# Side-chain replacements in a minibinder against a pyocin immunity protein

The binder covers a surface of a pyocin immunity protein from Pseudomonadaceae that is made of β-strands and neighboring loops, with exposed hydrophobic side chains among charged ones. The binder has 94 residues and makes contact mainly through its own strands and a helix. All structures and outcomes here are computed, and none has been tested in the laboratory.

Target sequence: MDAKTIERWIMNLGRPYETLVAEGVIPDQPLTELYKGRDWLTLKPGNGLELSFWAETKRFERLFITLLATVEGTTEYKGELPKPFAPVMSQSGVRATFGEPMESQGLTKLPLNTMVGGFDTYRLDPATHPNMKVSFQYTTTMQVKTLVFSLIDRGHD

Starting binder sequence: EEYEEKVEYKYDNGNVIEVEVIKYEDDGEKIEIYMIRSSNPPYIIVVQKIVRDDGEVEVIVAFILSDDDGTIFEVIKPIKKFDLDELLKELVEQ

In silico complex, binder last:
């Protein structure tokens, strides 16, 4: 995968799975669910890459890019990211590049002896990426772990 | 062959824990899904237990946090043991 492919997927957020397959935007691979009855279906076209579709409509609504695998058995995306997202490796770097986040969460303790670094969320430039946001999810040492591109207005609960 | 159960626990501090259990068999493997939803603080824990046809057991835990717009902050980790009653006690922290 390369930066052009990632950008193409970002620009196609909100479109139905069948249309994206027909246009060659995504590979013709079956959508799967992590567990029965999940609201989301997934496609994993490569290491560290996950496309998430709303199960009821099969609309493409989330793109996950894992840069640091903190869980055994998960994979990392080692390709290029489109600008301005490449390569921002820490919260301080993210904030220096994108400014103050529209929403953020800091270091958080979860059950089962689990700690997470939180996230920063940014609205993308509406002139180029209308109705889109990016979330930078952090490790406990504030290194960028995962990027999540998604729609701001999804039209459903 | 498919089993589903949903139980709600209400606590004096106002927290509500909803547990949904789904059990089924797929391709000779026994799958158990536990979805534990907390109202305060809000999060979802999903536990998937797979008992393979050779008797090996795999347990994966996903933690789902949501921002106001439904963005999911997801943590997935394998665990060696899962006991629902022990987890529920942790969630209720006196």
């Amino acid at each position: 995968m390369d930066a052009k492919t990632i950008e193409r997927w970002i620009m196609n957020l909100g479109r139905p799975y069948e249309t994206l397959v027909a246009e060659g935007v995504i590979p013709d691979q079956p959508l799967t669910e992590l567990y029965k009855g999940r609201d989301w279906l997934t496609l994993k076209p490569g290491n560290g890459l996950e496309l998430s579709f709303w199960a009821e409509t099969k609309r493409f609504e989330r793109l996950f890019i894992t840069l640091l695998a903190t869980v055994e058995g998960t994979t990392e995306y080692k390709g290029e990211l489109p600008k301005p997202f490449a390569p921002v490796m820490s919260q301080s770097g993210v904030r220096a590049t994108f400014g103050e986040p529209m929403e953020s969460q800091g270091l958080t303790k979860l059950p089962l002896n689990t700690m997470v670094g939180g996230f920063d969320t940014y609205r993308l430039d509406p002139a180029t990426h209308p109705n889109m946001k990016v979330s930078f999810q952090y490790t406990t040492t504030m290194q960028v772990k995962t990027l999540v591109f998604s729609l701001i207005d999804r039209g459903h609960d | 062959e498919e089993y589903e159960e949903k139980v709600e626990y209400k606590y004096d501090n106002g927290n509500v824990i909803e547990v949904e259990v789904i059990k089924y068999e797929d391709d000779g493997e026994k799958i158990e899904i536990y979805m534990i939803r907390s109202s305060n603080p809000p999060y979802i824990i999903v536990v998937q237990k797979i008992v393979r046809d050779d008797g090996e057991v795999e347990v994966i835990v996903a933690f789902i946090l949501s921002d106001d717009d439904g963005t999911i902050f997801e943590v997935i980790k394998p665990i060696k043991k899962f006991d629902l009653d022990e987890l529920l006690k942790e969630l209720v922290e006196q």

Each step makes replacements in the baseline, the best design so far, and is compared with it. Replacements are always in the binder, and target residues are identified as such.

## Step 1: Positions 43, 71, 74 and 87

The replacements are Y to N at position 43, T to D at 71, E to D at 74 and L to N at 87. Y43 and L87 rest on target P111 and L112, respectively, T71 hydrogen-bonds to target K133, and E74 forms a salt bridge with target R38.

Predicted affinity falls. No reliable binding arrangement emerges, so the new contacts are unknown. Placing polar amides against a hydrophobic loop may contribute.

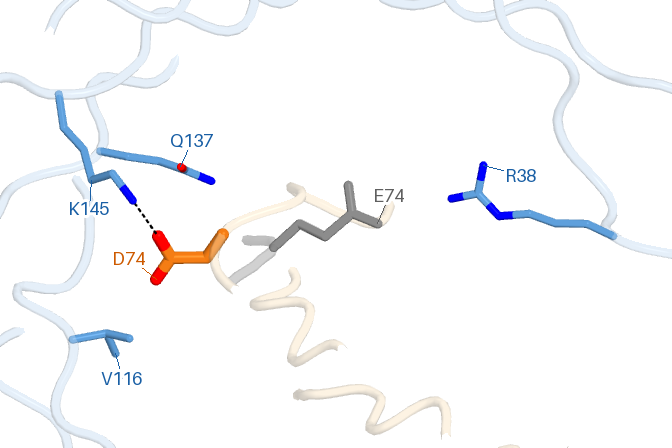
E to D at position 74 with target R38, V116, Q137 and K145, showing the old side chain in gray, the new one in orange and target residues in blue. Throughout, dashed lines are the polar contacts of just the one model drawn; the text follows the consensus of the predictions, so the two can differ.

## Step 2: Positions 33 and 70

I to R at position 33 alters a strand residue lying against target Y35, and G to F at 70 alters one that grazes target R154.

Predicted affinity is essentially unchanged. R33 keeps the ring contact and hydrogen-bonds to the backbone of target K36, while F70 remains peripheral. Binder D67 loses its salt bridge to target K133, perhaps offsetting the new bond.

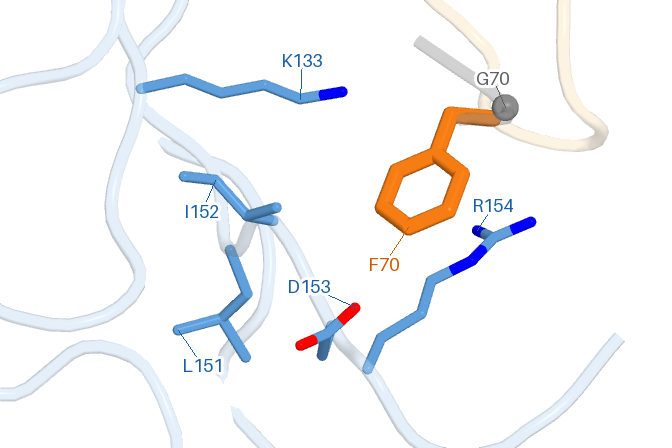
G to F at position 70, near target K133, I152 and R154.

## Step 3: Positions 65 and 73

This step makes L to V at position 65 and F to M at 73, on adjacent strands. L65 contacts target L110, and F73 sits against target V116, F119 and Q137.

The pair is predicted to be harmless but brings no gain. V65 only brushes target L110, and M73 only target Q137. Binder D67 loses its salt bridge, but D69 gains a backbone hydrogen bond to target K133 and D68 no longer approaches the acidic target E103, which may compensate.

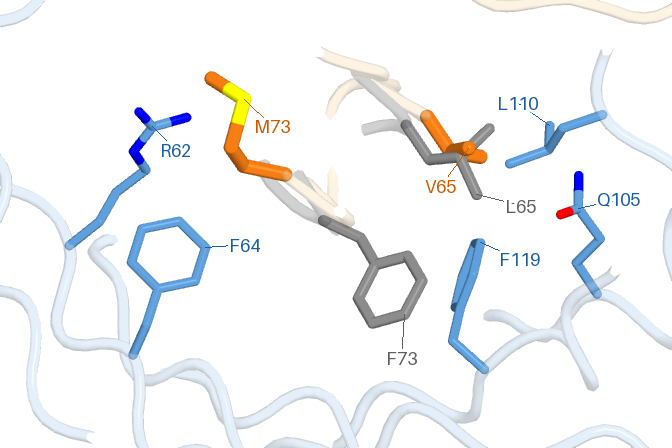
F to M at position 73 and L to V at 65 with target L110 and F119, the old binder laid onto the new pose.

## Step 4: Positions 22 and 76

I to V at position 22 affects a residue without lasting target contact, and I to T at 76 one that skims target V71.

The calculation shows no clear preference. Both new residues stay at the margins, probably explaining the tolerance, although binder K77 gains contacts with target N113 and T114.

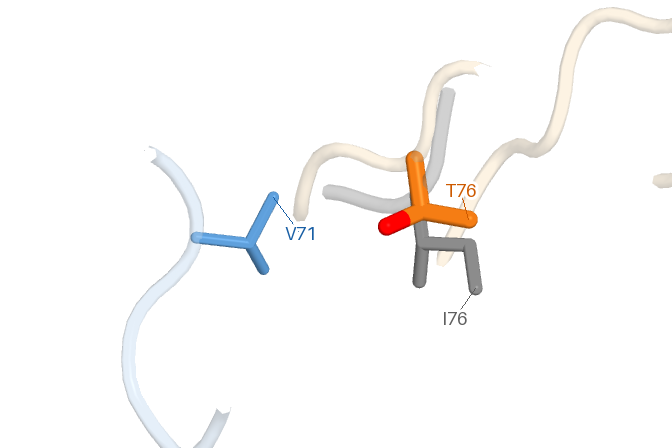
I to T at position 76, beside target V71.

## Step 5: Positions 68 and 72

The replacements are D to R at position 68 and I to E at 72. D68, in a loop, lies near the like-charged target E103. I72 leans on target R62 and makes a backbone hydrogen bond to target Q137.

This design is predicted to bind more tightly and becomes the baseline. R68 forms salt bridges with target D39 and D157. E72 keeps the backbone bond and meets target F119, though it approaches target E103, and binder D67 loses its salt bridge. Exchanging repulsion for attraction at 68 is a plausible cause, but neither replacement is tested alone.

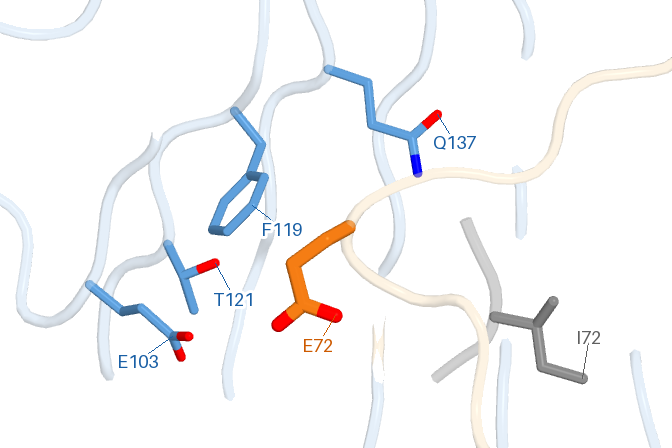
I to E at position 72 with target E103, F119 and Q137, the old binder laid onto the new pose.

## Step 6: Positions 65 and 73

L to F at position 65 accompanies F to L at 73. L65 rests on target L110, while F73 in this baseline only grazes target Q105, F119 and Q137.

Predicted affinity holds level. F65 lies against target L34 and Y35, L73 skims target V71, and binder T71 reaches target W40 and R62. Such different partners suggest a rearrangement with no net benefit.

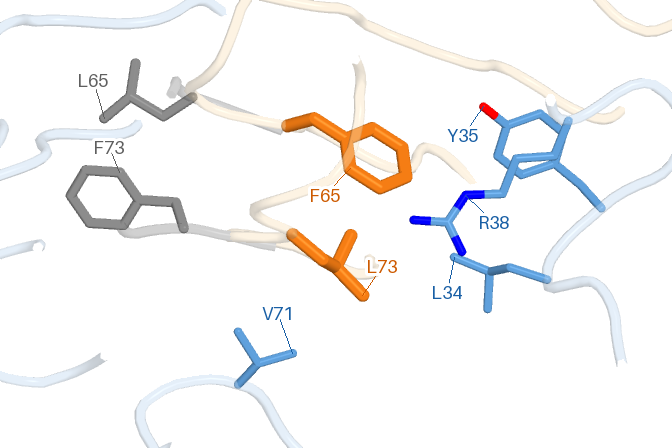
F to L at position 73 and L to F at 65 with target L34, Y35 and V71, the old binder laid onto the new pose.

## Step 7: Positions 72, 73, 74 and 91

This step combines E to Q at position 72, F to W at 73, E to D at 74 and L to Q at 91. E72 contacts target F119 and Q137, which F73 touches lightly. E74 pairs with target R38 but lies near the acidic target E50, and L91 in the helix rests on target P111.

The set is predicted to be neutral. W73 lies against target Q105, V116 and F119, D74 pairs with target K145, and Q72 keeps its backbone bond. Q91 and binder E90 loosen their hold on the loop around target P111, so gains and losses may cancel.

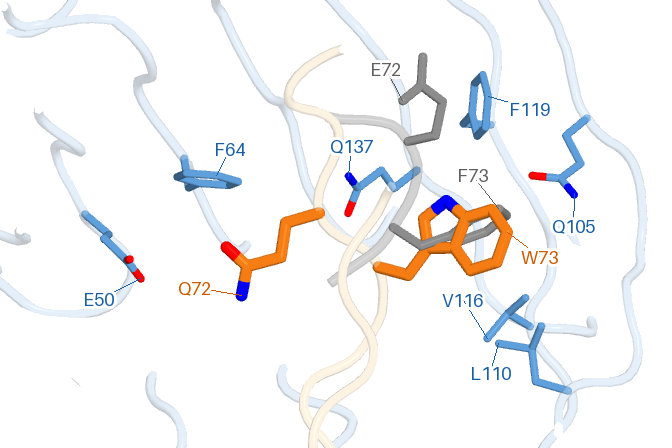
F to W at position 73 and E to Q at 72, with target Q105, V116, F119 and Q137.

## Step 8: Positions 46 and 71

V to M at position 46 and T to N at 71 change strand residues that contact target Y35 and V148, respectively.

Predicted affinity is lower. M46 stays on the tyrosine, but N71 makes only glancing contacts around target K133 and S150. Losing a β-branched residue, well suited to a strand, at either site may outweigh the salt bridge that binder D67 regains.

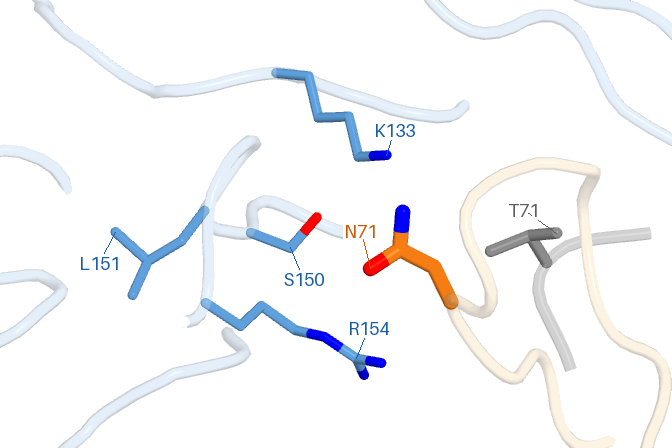
T to N at position 71 with target K133, S150, L151 and R154, the old binder laid onto the new pose.

## Step 9: Positions 43 and 74

The replacements are Y to K at position 43 and E to D at 74. Y43 covers target L110 and P111, and E74 pairs with target R38.

The design is predicted to bind more weakly. K43 scarcely reaches target P111 and D74 has no lasting partner, although binder E72 gains a salt bridge with target R62. Since D74 also appears in the neutral step 7, the missing ring is the likelier cause.

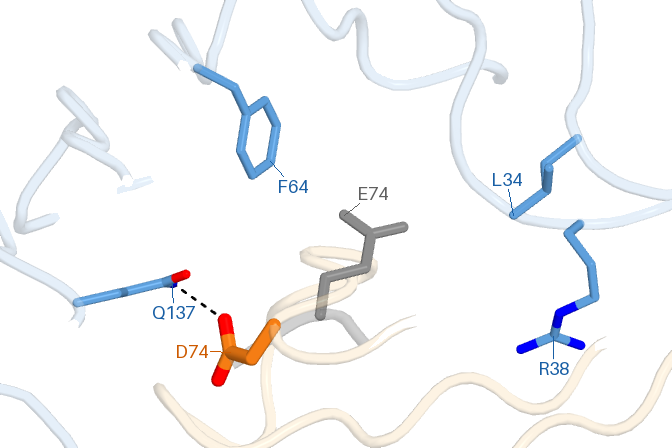
E to D at position 74, with target R38, F64 and Q137.

## Step 10: Positions 46, 62, 63 and 74

This step makes V to D at position 46, A to E at 62, F to Y at 63 and E to T at 74. V46 contacts target Y35, A62 has no lasting partner, and F63 lies along target L110, P111 and L112. E74 pairs with target R38, close to target E50.

Predicted affinity rises, and this design is the new baseline. The pose shifts, D46 and E62 both hydrogen-bond to target Y35, and E62 takes over the salt bridge with target R38, which T74 only brushes. Y63 stays against the loop and hydrogen-bonds to target T114 and the backbone of target P111. Binder D67 regains target K133. These polar contacts probably act together, and their shares cannot be separated.

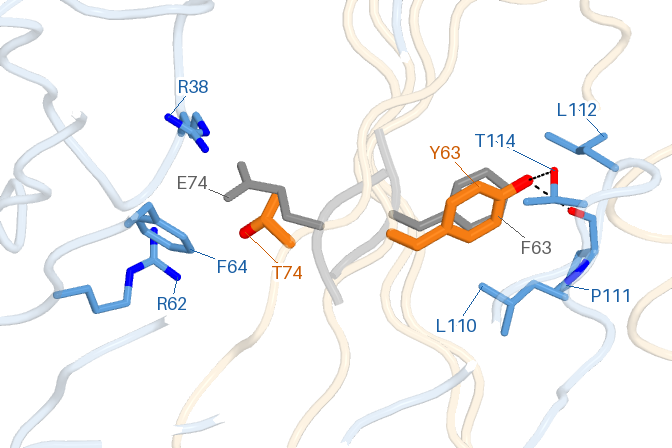
F to Y at position 63 and E to T at 74, with target R38, L110, P111 and T114.

## Step 11: Positions 65 and 94

L to F at position 65 enlarges a residue touching target L110. Q to M at 94 changes the last residue, which has no stable contact.

The calculation disfavors the pair. F65 still meets target L110, M94 grazes target K109 and P111, and binder R68 no longer rests on target E103. These small changes do not clearly explain the result.

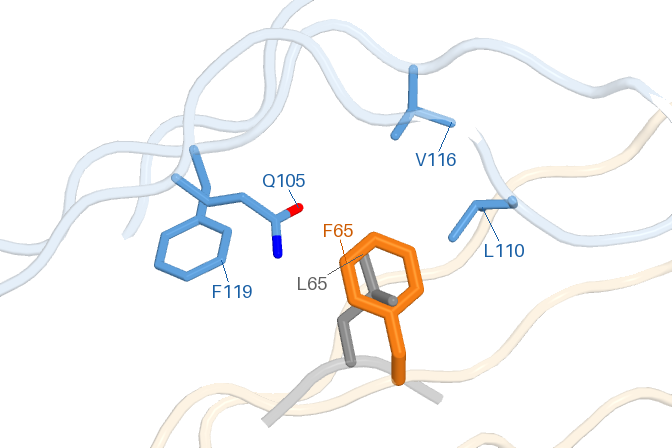
L to F at position 65, with target Q105, L110, V116 and F119.

## Step 12: Positions 2, 45, 48 and 67

The replacements are E to F at position 2, I to D at 45, Q to E at 48 and D to M at 67. E2 and D67 form salt bridges with target K36 and K133, respectively. I45 sits on target P111, and Q48 skims target L34 and Y35.

Predicted affinity falls sharply, and the binder cannot be placed reliably. Removing partners for the lysines and putting a charge against the proline could each contribute.

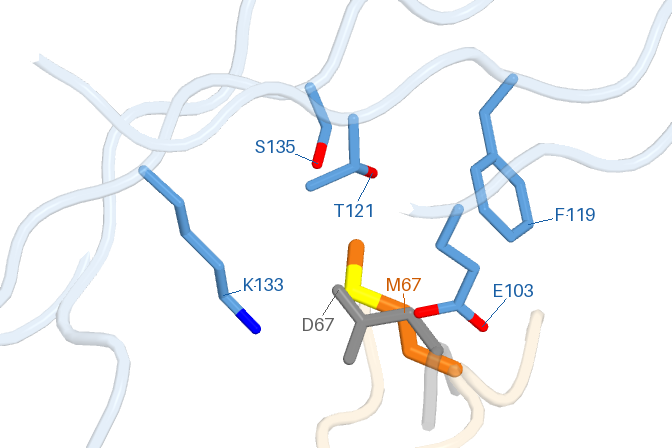
D to M at position 67, with target E103, F119 and K133.

## Step 13: Positions 73 and 77

F to L at position 73 is paired with K to Q at 77. F73 now sits against target F119, S135 and V148, while K77 hydrogen-bonds to target T114 and the backbone of target N113.

The pair is predicted to be helpful and is carried forward. L73 keeps the same partners, and Q77 merely brushes target T114. The contacts do not explain the gain. Leucine may fit this pose better, though it brings no evident benefit in step 6.

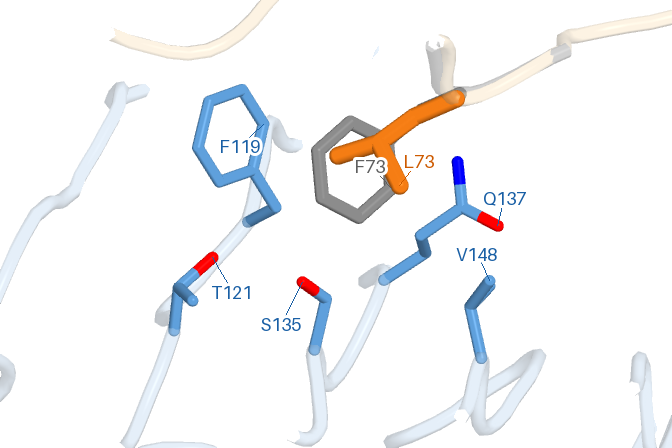
F to L at position 73, with target F119, S135 and V148.

## Step 14: Positions 46 and 75

D to S at position 46 changes a residue hydrogen-bonded to target Y35, and V to F at 75 changes one resting on target V116.

Predicted affinity is lower. F75 keeps its partner, but S46 hardly reaches the tyrosine, and binder I22, Y24 and M35 lose contact with target K36 and G37. The aspartate may help hold that loop against the binder, although the bulkier F75 could also be responsible.

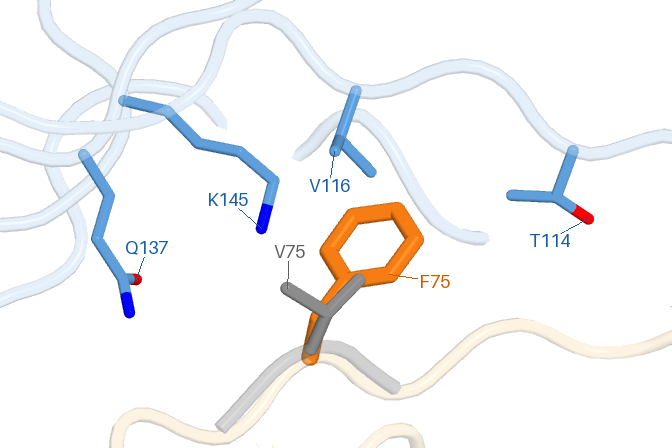
V to F at position 75, with target T114, V116 and Q137.

## Step 15: Positions 73 and 78

This step makes L to A at position 73 and P to L at 78. L73 contacts target F119, S135 and V148, and P78 contacts target V71.

The result is predicted to bind more weakly. A73 only grazes target F119 and Q137, L78 moves to target E72, and binder D67 and R68 lose contacts with target F119 and E103. Alanine is probably too small for the site, and losing proline's rigidity may add to the cost.

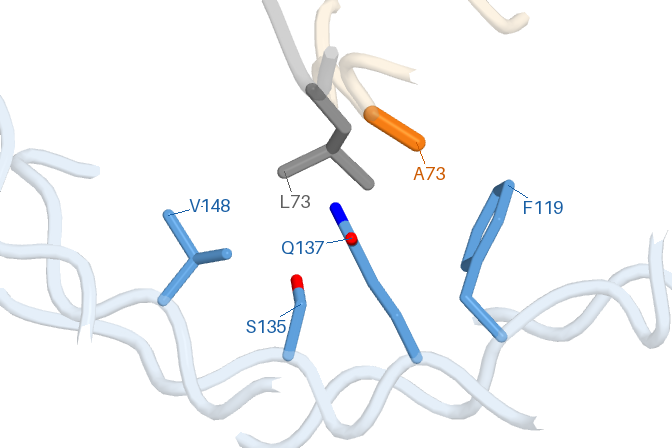
L to A at position 73, with target F119, S135, Q137 and V148.

## Step 16: Positions 43 and 87

Y to I at position 43 and L to I at 87 alter the residues resting on target P111 and L112, respectively.

The replacements are predicted to be harmful. I87 retains its contact, but I43 makes only slight contact and binder V61 leaves target L112. Hydrophobicity alone seems insufficient at 43, where a flat ring can stack on proline. Isoleucine also suits the helix at 87 less well than leucine.

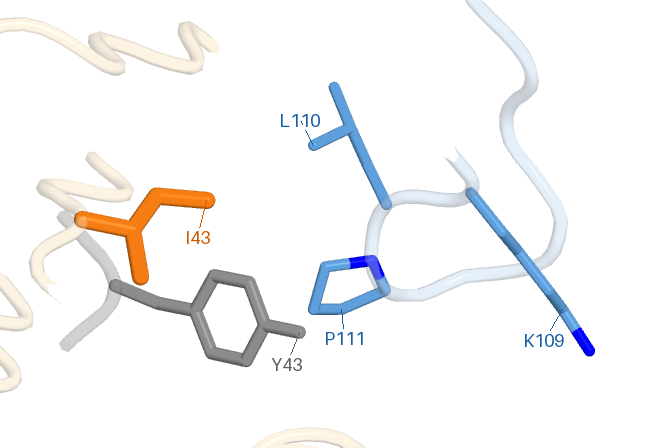
Y to I at position 43, with target K109, L110 and P111.

## Step 17: Positions 35, 43, 67 and 78

The replacements are M to E at position 35, Y to I at 43, D to H at 67 and P to Q at 78. M35, Y43 and P78 rest on target G37, P111 and V71, respectively, and D67 pairs with target K133.

Predicted affinity is much lower. The pose shifts, E35 loses contact, Q78 touches only lightly, and binder contacts with target Y35 and K36 are lost. I43 still meets the proline, while H67 hydrogen-bonds to target E103 and has no salt bridge. The decline probably reflects several sites loosening together.

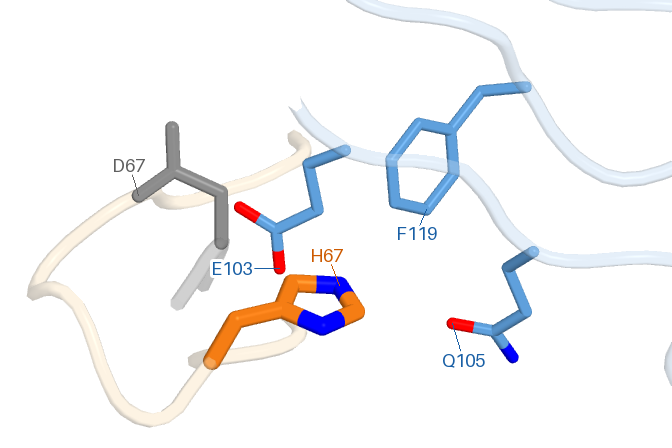
D to H at position 67 with target E103, Q105 and F119, the old binder laid onto the new pose.

## Step 18: Positions 69 and 80

D to N at position 69 and K to R at 80 both lie in loops. D69 forms a salt bridge with target K133, and K80 has no lasting contact.

The calculation favors this design, which becomes the baseline. N69 lightly touches target M102, E103, K133 and I152, R80 remains unpaired, and binder T74 gains contact with target F64. Removing a negative charge near target E103 may outweigh the lost salt bridge, but the contacts do not establish this.

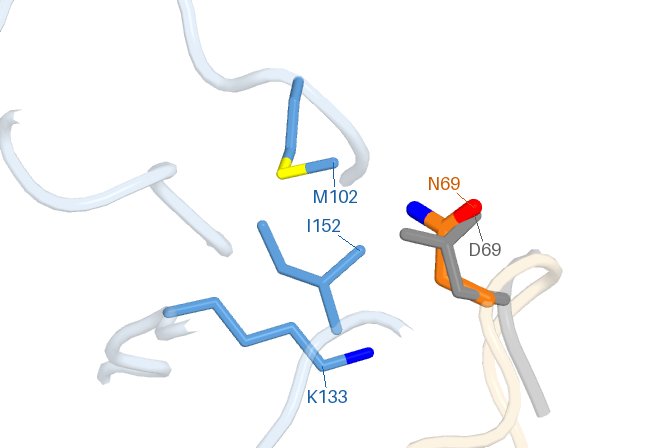
D to N at position 69, with target M102, K133 and I152.

## What the target wants from a binder

The best design overall comes from step 18 and carries the replacements of steps 5, 10, 13 and 18. Its predicted affinity is far higher than that of the start, and its interface is modelled with confidence.

Final binder sequence: EEYEEKVEYKYDNGNVIEVEVIKYEDDGEKIEIYMIRSSNPPYIIDVQKIVRDDGEVEVIVEYILSDRNGTELTVIQPIRKFDLDELLKELVEQ

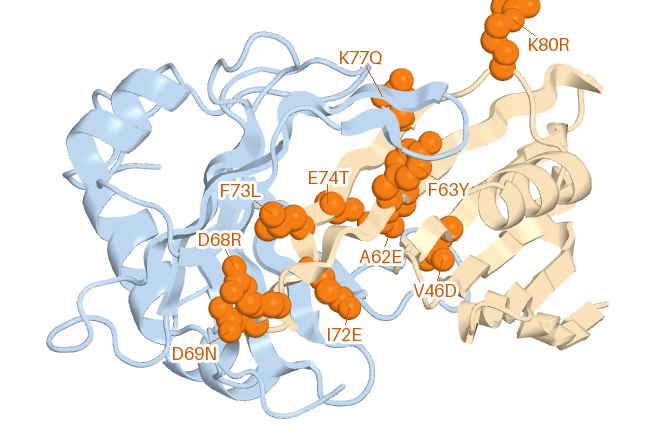
The final complex, with the target pale blue, the binder pale orange and the side chains that differ from the start as orange spheres.

The predictions favor hydrophobic cover for the target loop from L110 to L112, supplied by binder Y43, I45, V61, Y63, L65, L87 and L91, with Y63 adding hydrogen bonds. At target Y35 and R38 they favor the acidic binder residues D46 and E62, with E2 pairing with target K36.

On the target's strands, they favor a sizeable hydrophobic side chain at binder position 73, preferably leucine in the final pose, against target F119 and V148. The neighboring binder loop works best in the calculations with mixed charges: D67 for target K133, R68 for target E103 and a neutral N69. Binder T71 hydrogen-bonds to target K133 and S150, and E72 pairs with target R154.

Designs that give up Y43, D67, T71 or P78, put a charge at 45, or shrink 73 to alanine or 46 to serine are all disfavored. Because every replacement comes with others, these preferences are inferences from combinations.